# A Minibinder for a DUF3782 Domain-Containing Protein

The target was a DUF3782 domain-containing protein from a Saprospiraceae bacterium.

Target sequence: MQVSFEEIKQLLKDLVISQKETDLKFKETELQFKETDRKLNKMIHQFESQWGKFVESLVSGNLIQLLRGKGIDVHDTSQRRTGIHMGRQFEFDIVAKNGNELVIVEVKSNLNIKAIKDFLEELSHAKEWLDEYASYKIYGAVAYLHASEESPIYAERNGLFVIRATGDSAIITNSESFVPTCW

Starting binder sequence: QRTLAEARRAASEARRELLRRIRDVYDLFNSPEGANMFEYHDAFKELRRARRQRLFLLRQVREAEARQ

Here is the predicted structure of the unmutated complex.
Amino acid sequence: MQVSFEEIKQLLKDLVISQKETDLKFKETELQFKETDRKLNKMIHQFESQWGKFVESLVSGNLIQLLRGKGIDVHDTSQRRTGIHMGRQFEFDIVAKNGNELVIVEVKSNLNIKAIKDFLEELSHAKEWLDEYASYKIYGAVAYLHASEESPIYAERNGLFVIRATGDSAIITNSESFVPTCW
Amino acid sequence: QRTLAEARRAASEARRELLRRIRDVYDLFNSPEGANMFEYHDAFKELRRARRQRLFLLRQVREAEARQ
């Protein structure tokens, strides 16, 4: 995938220089705070745009067809579903849905057992946090580039779809007998 | 209820964490091995979390100052 990072690189450079100058002065003025936060927010949004294009071209565009092939007729995806529930912040990387089913996808560059356990814990709260979907069937998935040897098997044994990404595509690697857990 | 001194310490720690996340992203862009989009995603996720935490704690400092 070709993604332009030149503006992000310039914003990063400006941010690093600005923070070194603030450290040297041992305090941050209201003006310095606002300008630093403005640059940071701009950089985050520009990356979010690039991430959205990447997901659409690699995982999200393929994801609909993969899930439909497994019997979940999703037709809508969104990225970075965030919120706050009773003071606890949460973020789900990708949400794919139809009118009565929702698949939450956790994305990792390196999948390991800890990441899977953390994600399973978050899924146990999903209907509580996303109460507009309390009547939905909620499924979970992990998508990864690299994984520890046992992680894909562990994820499947815990009822998760397992999606292996490559440079330009993705596949679901679950066994033919796999039945996803509903959260 | 946090005192002003406690709120200021927490905000200072959040600022240091934010700087660490900015440096992590900077190091990824300057890595001689390169980085993939998943690695950028992970780093930006932590950066966004650190920014939100700092903004929250700065609000707490302003609230504690108003109580003085």
């Amino acid at each position: 995938m070709q993604v332009s990072f030149e503006e992000i690189k310039q914003l990063l450079k400006d941010l690093v220089i600005s923070q070194k100058e603030t450290d040297l002065k041992f305090k941050e003025t209201e003006l310095q705070f606002k300008e630093t936060d403005r640059k940071l927010n701009k950089m985050i949004h520009q990356f979010e745009s690039q991430w959205g294009k990447f997901v659409e071209s690699l995982v999200s565009g393929n994801l609909i067809q993969l899930l439909r092939g497994k019997g979940i007729d999703v037709h809508d995806t969104s990225q970075r579903r965030t919120g706050i529930h009773m003071g606890r912040q949460f973020e789900f990387d990708i949400v794919a849905k139809n009118g009565n089913e929702l698949v939450i996808v956790e994305v990792k560059s390196n999948l390991n057992i800890k990441a899977i356990k953390d994600f399973l814990e978050e899924l146990s709260h999903a209907k509580e946090w996303l109460d507009e979907y309390a009547s939905y069937k909620i499924y979970g998935a992990v998508a990864y580039l690299h994984a520890s040897e046992e992680s894909p098997i562990y994820a499947e044994r815990n009822g998760l779809f397992v999606i292996r990404a490559t440079g330009d595509s993705a596949i679901i690697t679950n066994s033919e007998s796999f039945v996803p857990t509903c959260w | 209820q946090r005192t002003l001194a406690e709120a200021r310490r927490a905000a200072s720690e959040a600022r240091r964490e934010l700087l660490r996340r900015i440096r992590d992203v900077y190091d990824l862009f300057n890595s001689p091995e390169g980085a993939n989009m998943f690695e950028y995603h992970d780093a930006f996720k932590e950066l966004r979390r650190a920014r939100r935490q700092r903004l929250f704690l700065l609000r707490q400092v302003r609230e504690a100052e108003a109580r003085q």

All structures and binding outcomes described here were computed, and none was measured experimentally.

## The helical faces and their edges

The first trial assessed the binder swaps L19N, N36S and R54Y, and the variant was predicted to outperform the starting design. In the second helix, R54 had formed a salt bridge with target E28 and rested against target F33. Tyrosine hydrogen-bonded to E28 and lay against both, a plausible fit for a site that is partly polar and partly aromatic. N19 stayed against target Q19, while loop residue 36 left target L145 for glancing contact around V107. No swap could be credited alone, and all three were carried into the working design.

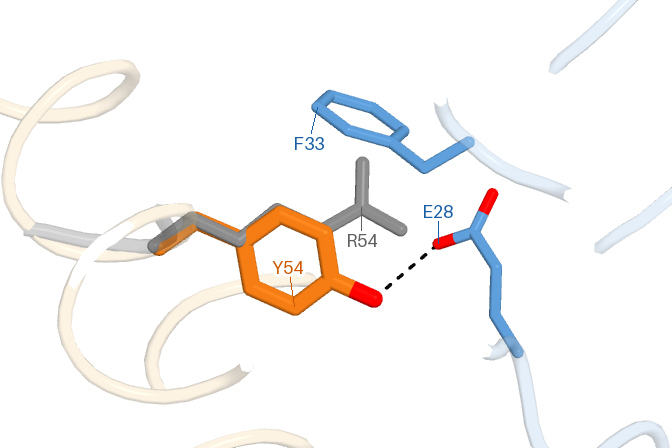
R54Y beside target E28 and F33, with the old binder overlaid on the new pose; old side chains are gray, new ones orange and target residues blue. Each close-up shows one of several predicted models, with close polar atoms joined by dashes; the text counts only contacts that most of the models share.

Predicted binding for the Y40L and L55K variant was stronger than for the working design. In the second helix, K55 retained the leucine's contacts with target F33 and D37 and added a salt bridge to D37. Lysine probably suited this spot because its hydrocarbon stem can cover a ring while its tip meets an acid. Binder L40 kept only target F47 among the tyrosine's partners, and binder A35 gained backbone hydrogen bonding to target S109. Both swaps were kept.

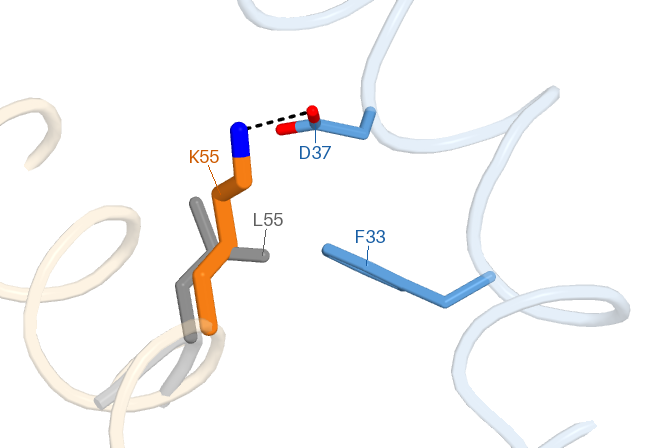
L55K with target F33 and D37.

With R15N and E39D, the binder was expected to bind far worse. R15, in the first helix, had reached target T22 and F33 and formed a salt bridge with E28, whereas the shorter, neutral asparagine only grazed T29. D39 gained a hydrogen bond to target S109, but the binder moved and its P32 lost target N112 and K114. Losing the arginine's reach and charge was a likely cause, and neither swap was kept.

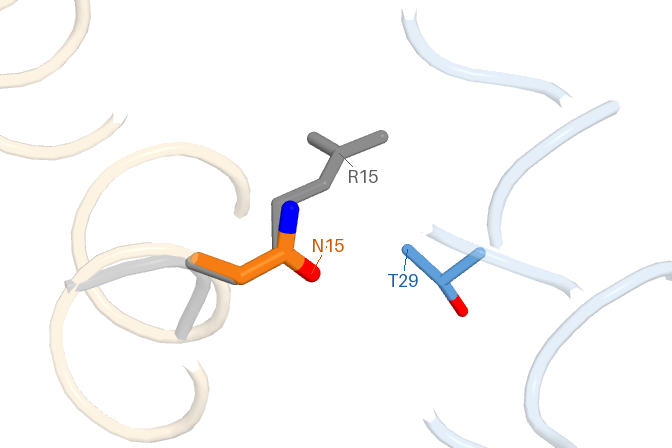
R15N near target T29, with the old binder overlaid on the new pose.

## The loop and the first helix

Y26F and A35Y were assessed next, and the variant underperformed the working design in the prediction. F26 preserved the first helix's contacts with target L12 and V16. In the loop, Y35 hydrogen-bonded to target S109 but lacked alanine's backbone-to-backbone bond, and binder P32 and E33 lost their backbone bonds to target N112 and K108. The bulky ring may have kept the loop from lying close to the target. The pair was discarded.

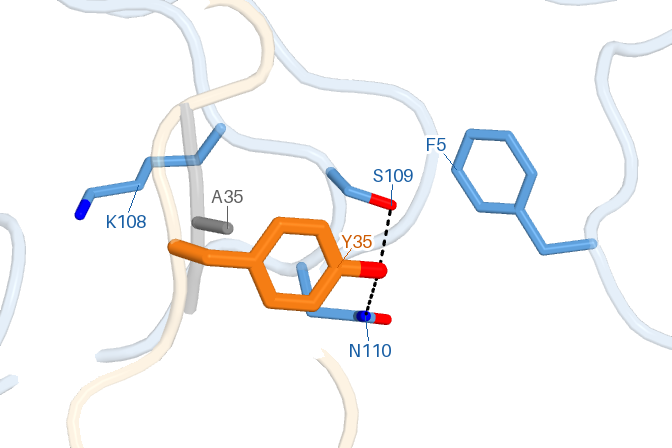
A35Y among target F5, K108, S109 and N110.

Computed binding for the S12R and E13A variant was stronger than for the working design. Neither first-helix position touched the target consistently before or after, so the contacts did not explain the gain. Arginine and alanine both favor helices and might have steadied this one. Both swaps entered the working design.

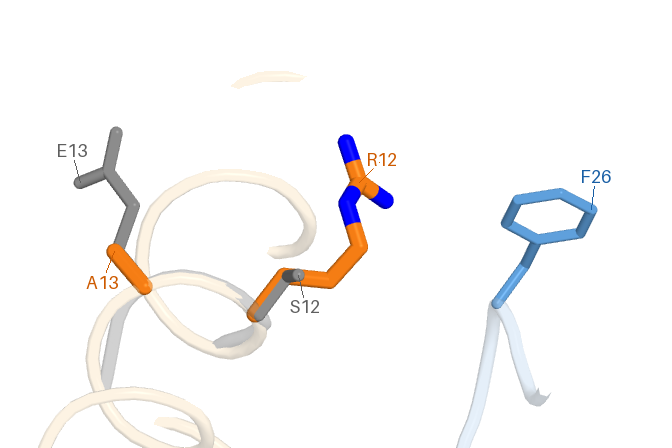
S12R and E13A, with target F26.

## The hydrophobic center

When I22Q and F44H were made, predicted binding became far weaker. Binder I22 had rested on target L40, and F44, in the second helix, on target M43, I44 and F47. The binder now adopted another pose, with Q22 against target F33 and H44 hydrogen-bonded to target D37 and N41. These new polar bonds apparently could not compensate for the lost hydrophobic fit, and the swaps were dropped.

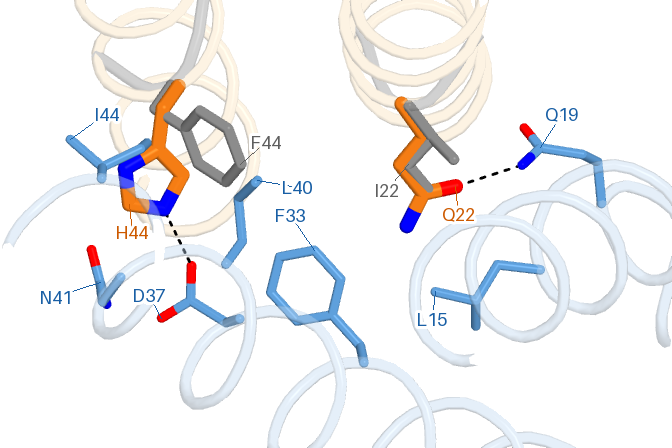
F44H and I22Q with target residues including F33, D37, L40, N41 and I44, the old binder overlaid on the new pose.

The next trial assessed Y26S, F29V and L40I, and the modelled binder fell far short of the working design. Both first-helix swaps removed aromatic rings: S26 lost target V16, and V29 lost target I8. Binder I40 added target F5, but the loop's backbone bonds to target N112 and K108 disappeared. The smaller side chains probably covered this nonpolar stretch less well, and none of the swaps was retained.

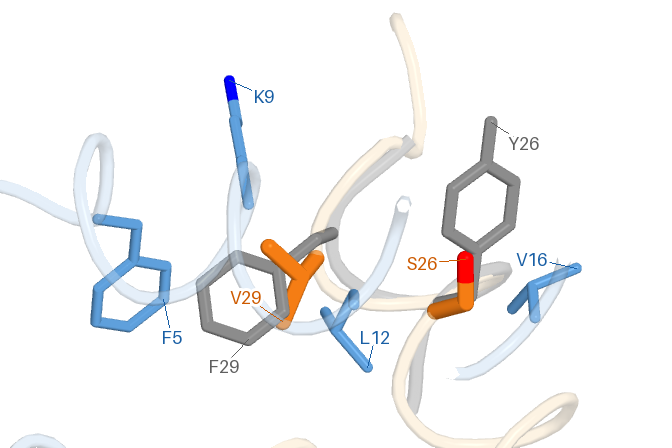
F29V and Y26S facing target F5, K9, L12 and V16, with the old binder overlaid on the new pose.

## The second helix and its neighbors

Binding for the R23V and L58P variant was computed to be far weaker than for the working design. Binder R23 had only brushed the target, and valine made no lasting contact. L58, however, had nestled against target T29, E30 and F33, all of which proline lost. Proline also lacks the amide hydrogen needed within a helix, making it the likelier culprit. The variant was set aside.

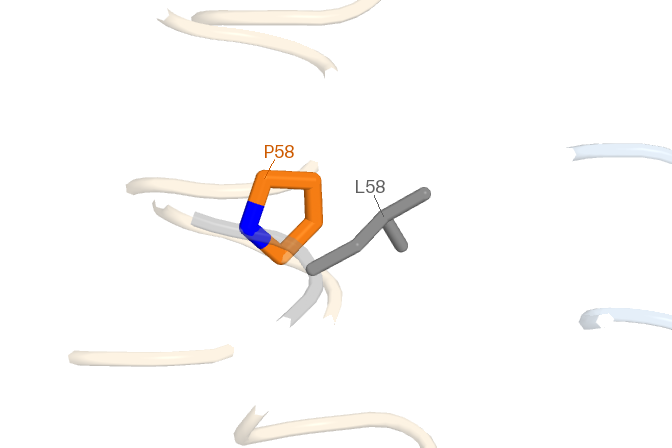
L58P, with the old binder overlaid on the new pose and no target residue near enough to be drawn.

With F44Y and L58N, the binder was again expected to bind far worse. Y44 retained target M43, I44 and F47, although it brought a hydroxyl to a nonpolar patch. N58 lost all the leucine's contacts, suggesting that this site needed a hydrophobic side chain as well as an intact helix. Binder A35 also lost its backbone-to-backbone bond with target S109. Neither swap was adopted.

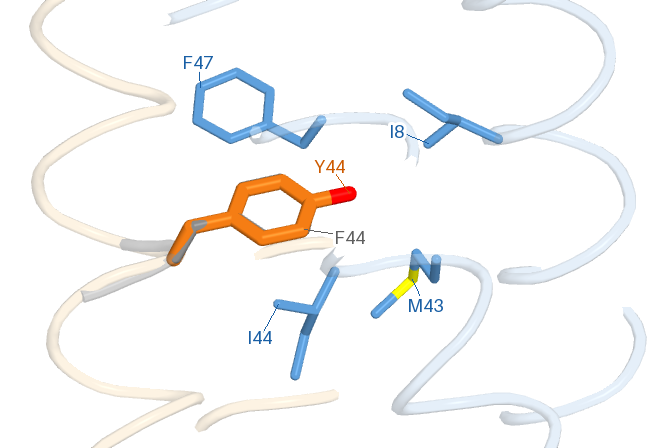
F44Y among target I8, M43, I44 and F47, with the old binder overlaid on the new pose.

N19L and D42E were assessed together, and the binder was predicted to underperform the working design. Restoring leucine at position 19 removed a backbone hydrogen bond to target Q19 and left only a faint contact. In the second helix, E42 preserved the aspartate's salt bridge with target R80. The loss therefore pointed tentatively to position 19, and the working design stayed unchanged.

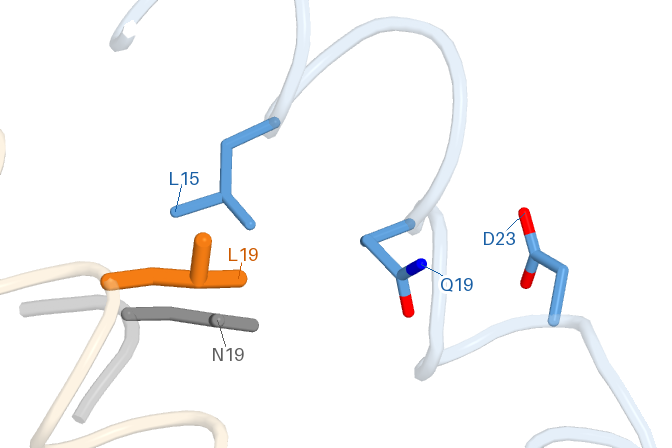
N19L near target L15, Q19 and D23.

Predicted binding for the Y26M and L58P variant was far weaker than for the working design. M26 still met target L12 and V16, but P58 kept only F33, and binder R8 and R15 lost contact with target K27 and F33, respectively. Proline's recurrence with a different partner swap strengthened the inference that it disturbed the second helix. Both swaps were dropped.

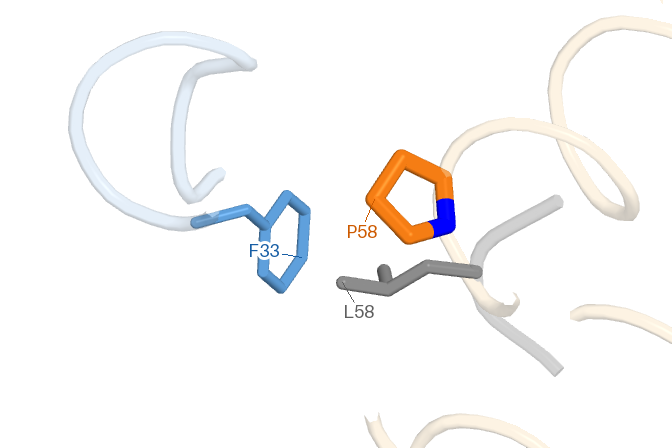
L58P beside target F33, with the old binder overlaid on the new pose.

## The aromatic pocket and the charged flank

When S36T, F38W and R62F were made, the binder was expected to bind far worse. F38, near the start of the second helix, had occupied a pocket formed by target W51, F54, Q79, R80, D93, I94 and V107. Tryptophan found no stable contact there, perhaps because it was too large. T36 lost the serine's light contacts, F62 gave up the salt bridge to target E30, and binder A35 lost its bonds to target S109. The damage could not be assigned to one swap, and none was kept.

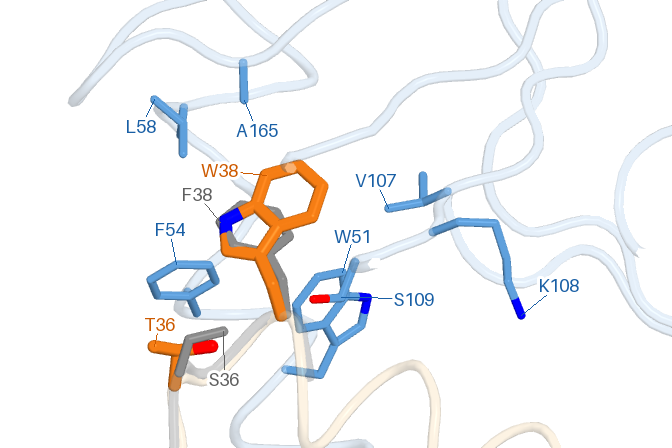
F38W and S36T near target residues including W51, F54, V107, K108 and S109, with the old binder overlaid on the new pose.

R15T, L18R and R62N were then assessed, and the variant fell far below the working design in predicted binding. T15 and N62 no longer engaged the target, forfeiting salt bridges to its E28 and E30. R18 took over the bridge to E28 but lost the leucine's contact with target F33, and the binder shifted. A positive charge supplied from a neighboring helical turn seemed insufficient to offset these losses, and the variant was discarded.

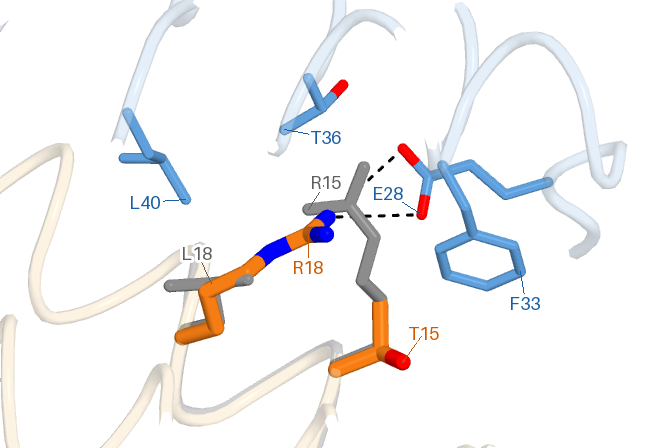
L18R and R15T with target E28, F33, T36 and L40, the old binder overlaid on the new pose.

Computed binding for the R8M and P32I variant was far weaker than for the working design. M8 removed a close approach of like charges with target K27, though it also lost most of that contact. In the loop, I32 lost the proline's backbone bond to target N112 and its contact with K114. Binder E33 and G34 also released target K108 as the binder moved. Proline's rigidity may have held the loop in shape, and neither swap was kept.

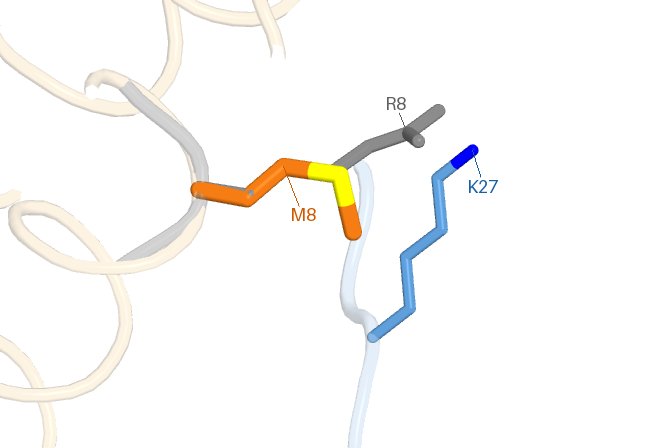
R8M beside target K27, with the old binder overlaid on the new pose.

## Side chains along both helices

With N19D and Y26S, predicted binding became far weaker. D19 preserved the asparagine's interactions with target Q19, but S26 only skimmed target L12 and V16. The binder was displaced and its P32 lost the bond to target N112. Serine again appeared too small for this site, although the new charge at position 19 might also have contributed. The pair was dropped.

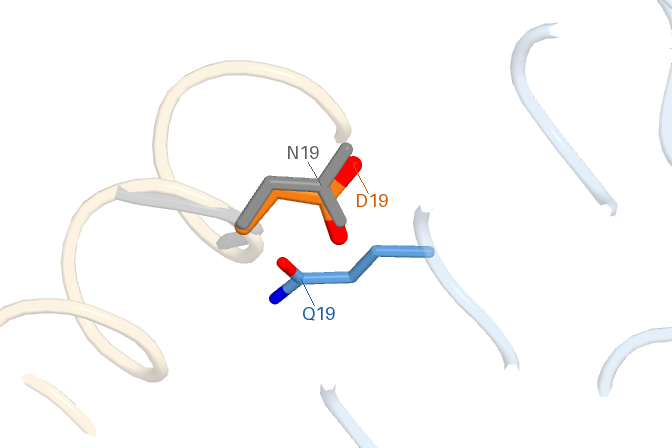
N19D beside target Q19, with the old binder overlaid on the new pose.

K55Y and Q60L were assessed, and the modelled binder underperformed the working design. Y55 stayed against target F33 but lost D37, and with it the salt bridge. Binder position 60 had no persistent target contact with either side chain. Together with the earlier L55K trial, this suggested that a positive charge at position 55 was useful. Neither swap was adopted.

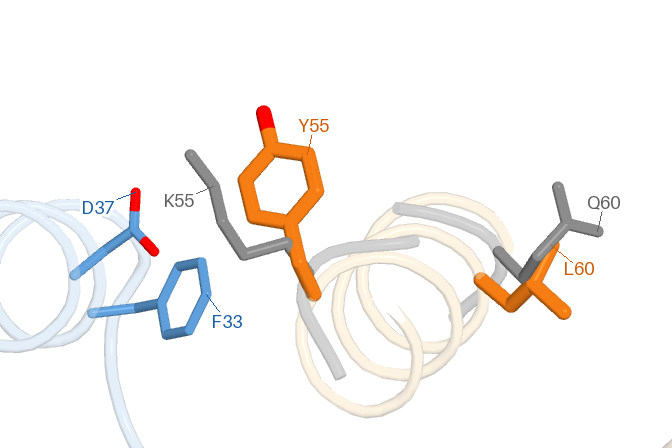
K55Y and Q60L, with target F33 and D37.

Predicted binding for the F38A and R48E variant was far weaker than for the working design. Alanine largely vacated the pocket that F38 had filled, just reaching target W51. Binder residue 48 still touched target I44, but reversing its charge removed the salt bridge to target E48. The loop also lost bonds to target N112 and K108. Either swap could have been responsible, and both were discarded.

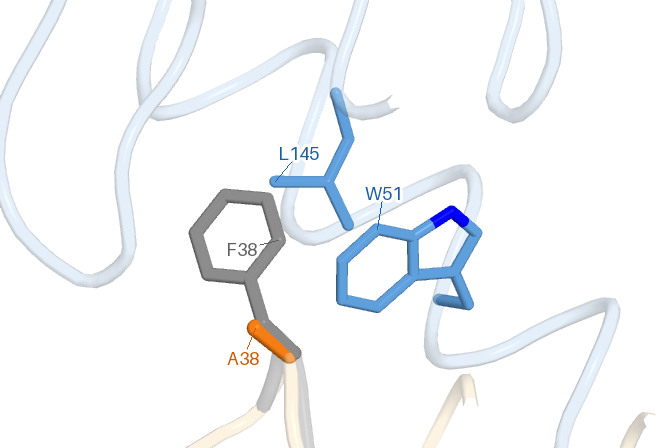
F38A with target W51 and L145, the old binder overlaid on the new pose.

## What the target wants from a binder

The best design carried S12R, E13A, L19N, N36S, Y40L, R54Y and L55K. Its interface was modelled with confidence, and it was predicted to bind far better than the starting design.

Final binder sequence: QRTLAEARRAARAARRELNRRIRDVYDLFNSPEGASMFELHDAFKELRRARRQYKFLLRQVREAEARQ

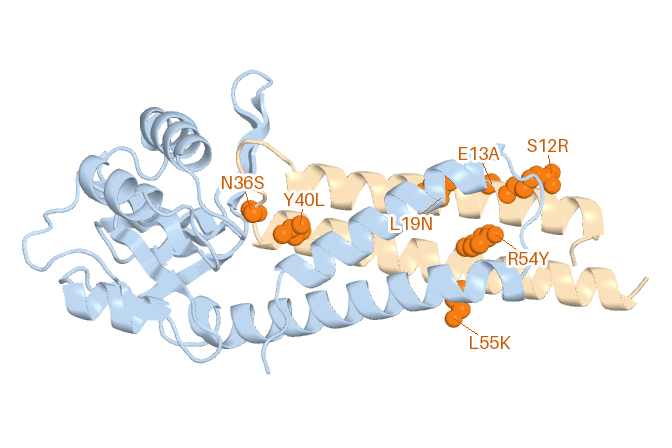
The final complex, with the target pale blue, the binder pale orange and side chains that differ from the start shown as orange spheres.

Because swaps were always tested in groups, the preferences at individual positions remained inferences. The predictions favored a hydrophobic center, with binder Y26 and F29 covering the target helix from F5 to V16, I22 against target L40, and F44 against target M43, I44 and F47. Phenylalanine at position 38 appeared to suit the pocket by target W51 and V107, since variants with either alanine or tryptophan fared poorly. Binder M37 and H41 also met the target's aromatic residues but were never varied.

Around that center, the predictions favored long, positive side chains at binder positions 15, 48, 55 and 62, facing target E28, E48, D37 and E30, respectively. Binder L18, Y54 and L58 covered target F33, and N19 supplied a polar partner for target Q19. The loop seemed best served by a rigid P32 and a small A35, which allowed backbone bonding to target K108, S109 and N112.

The changes to avoid, on these predictions, were proline within the second helix, small or polar replacements at the hydrophobic contacts, added bulk in the loop or pocket, and removal or reversal of the charges facing the target's acidic residues.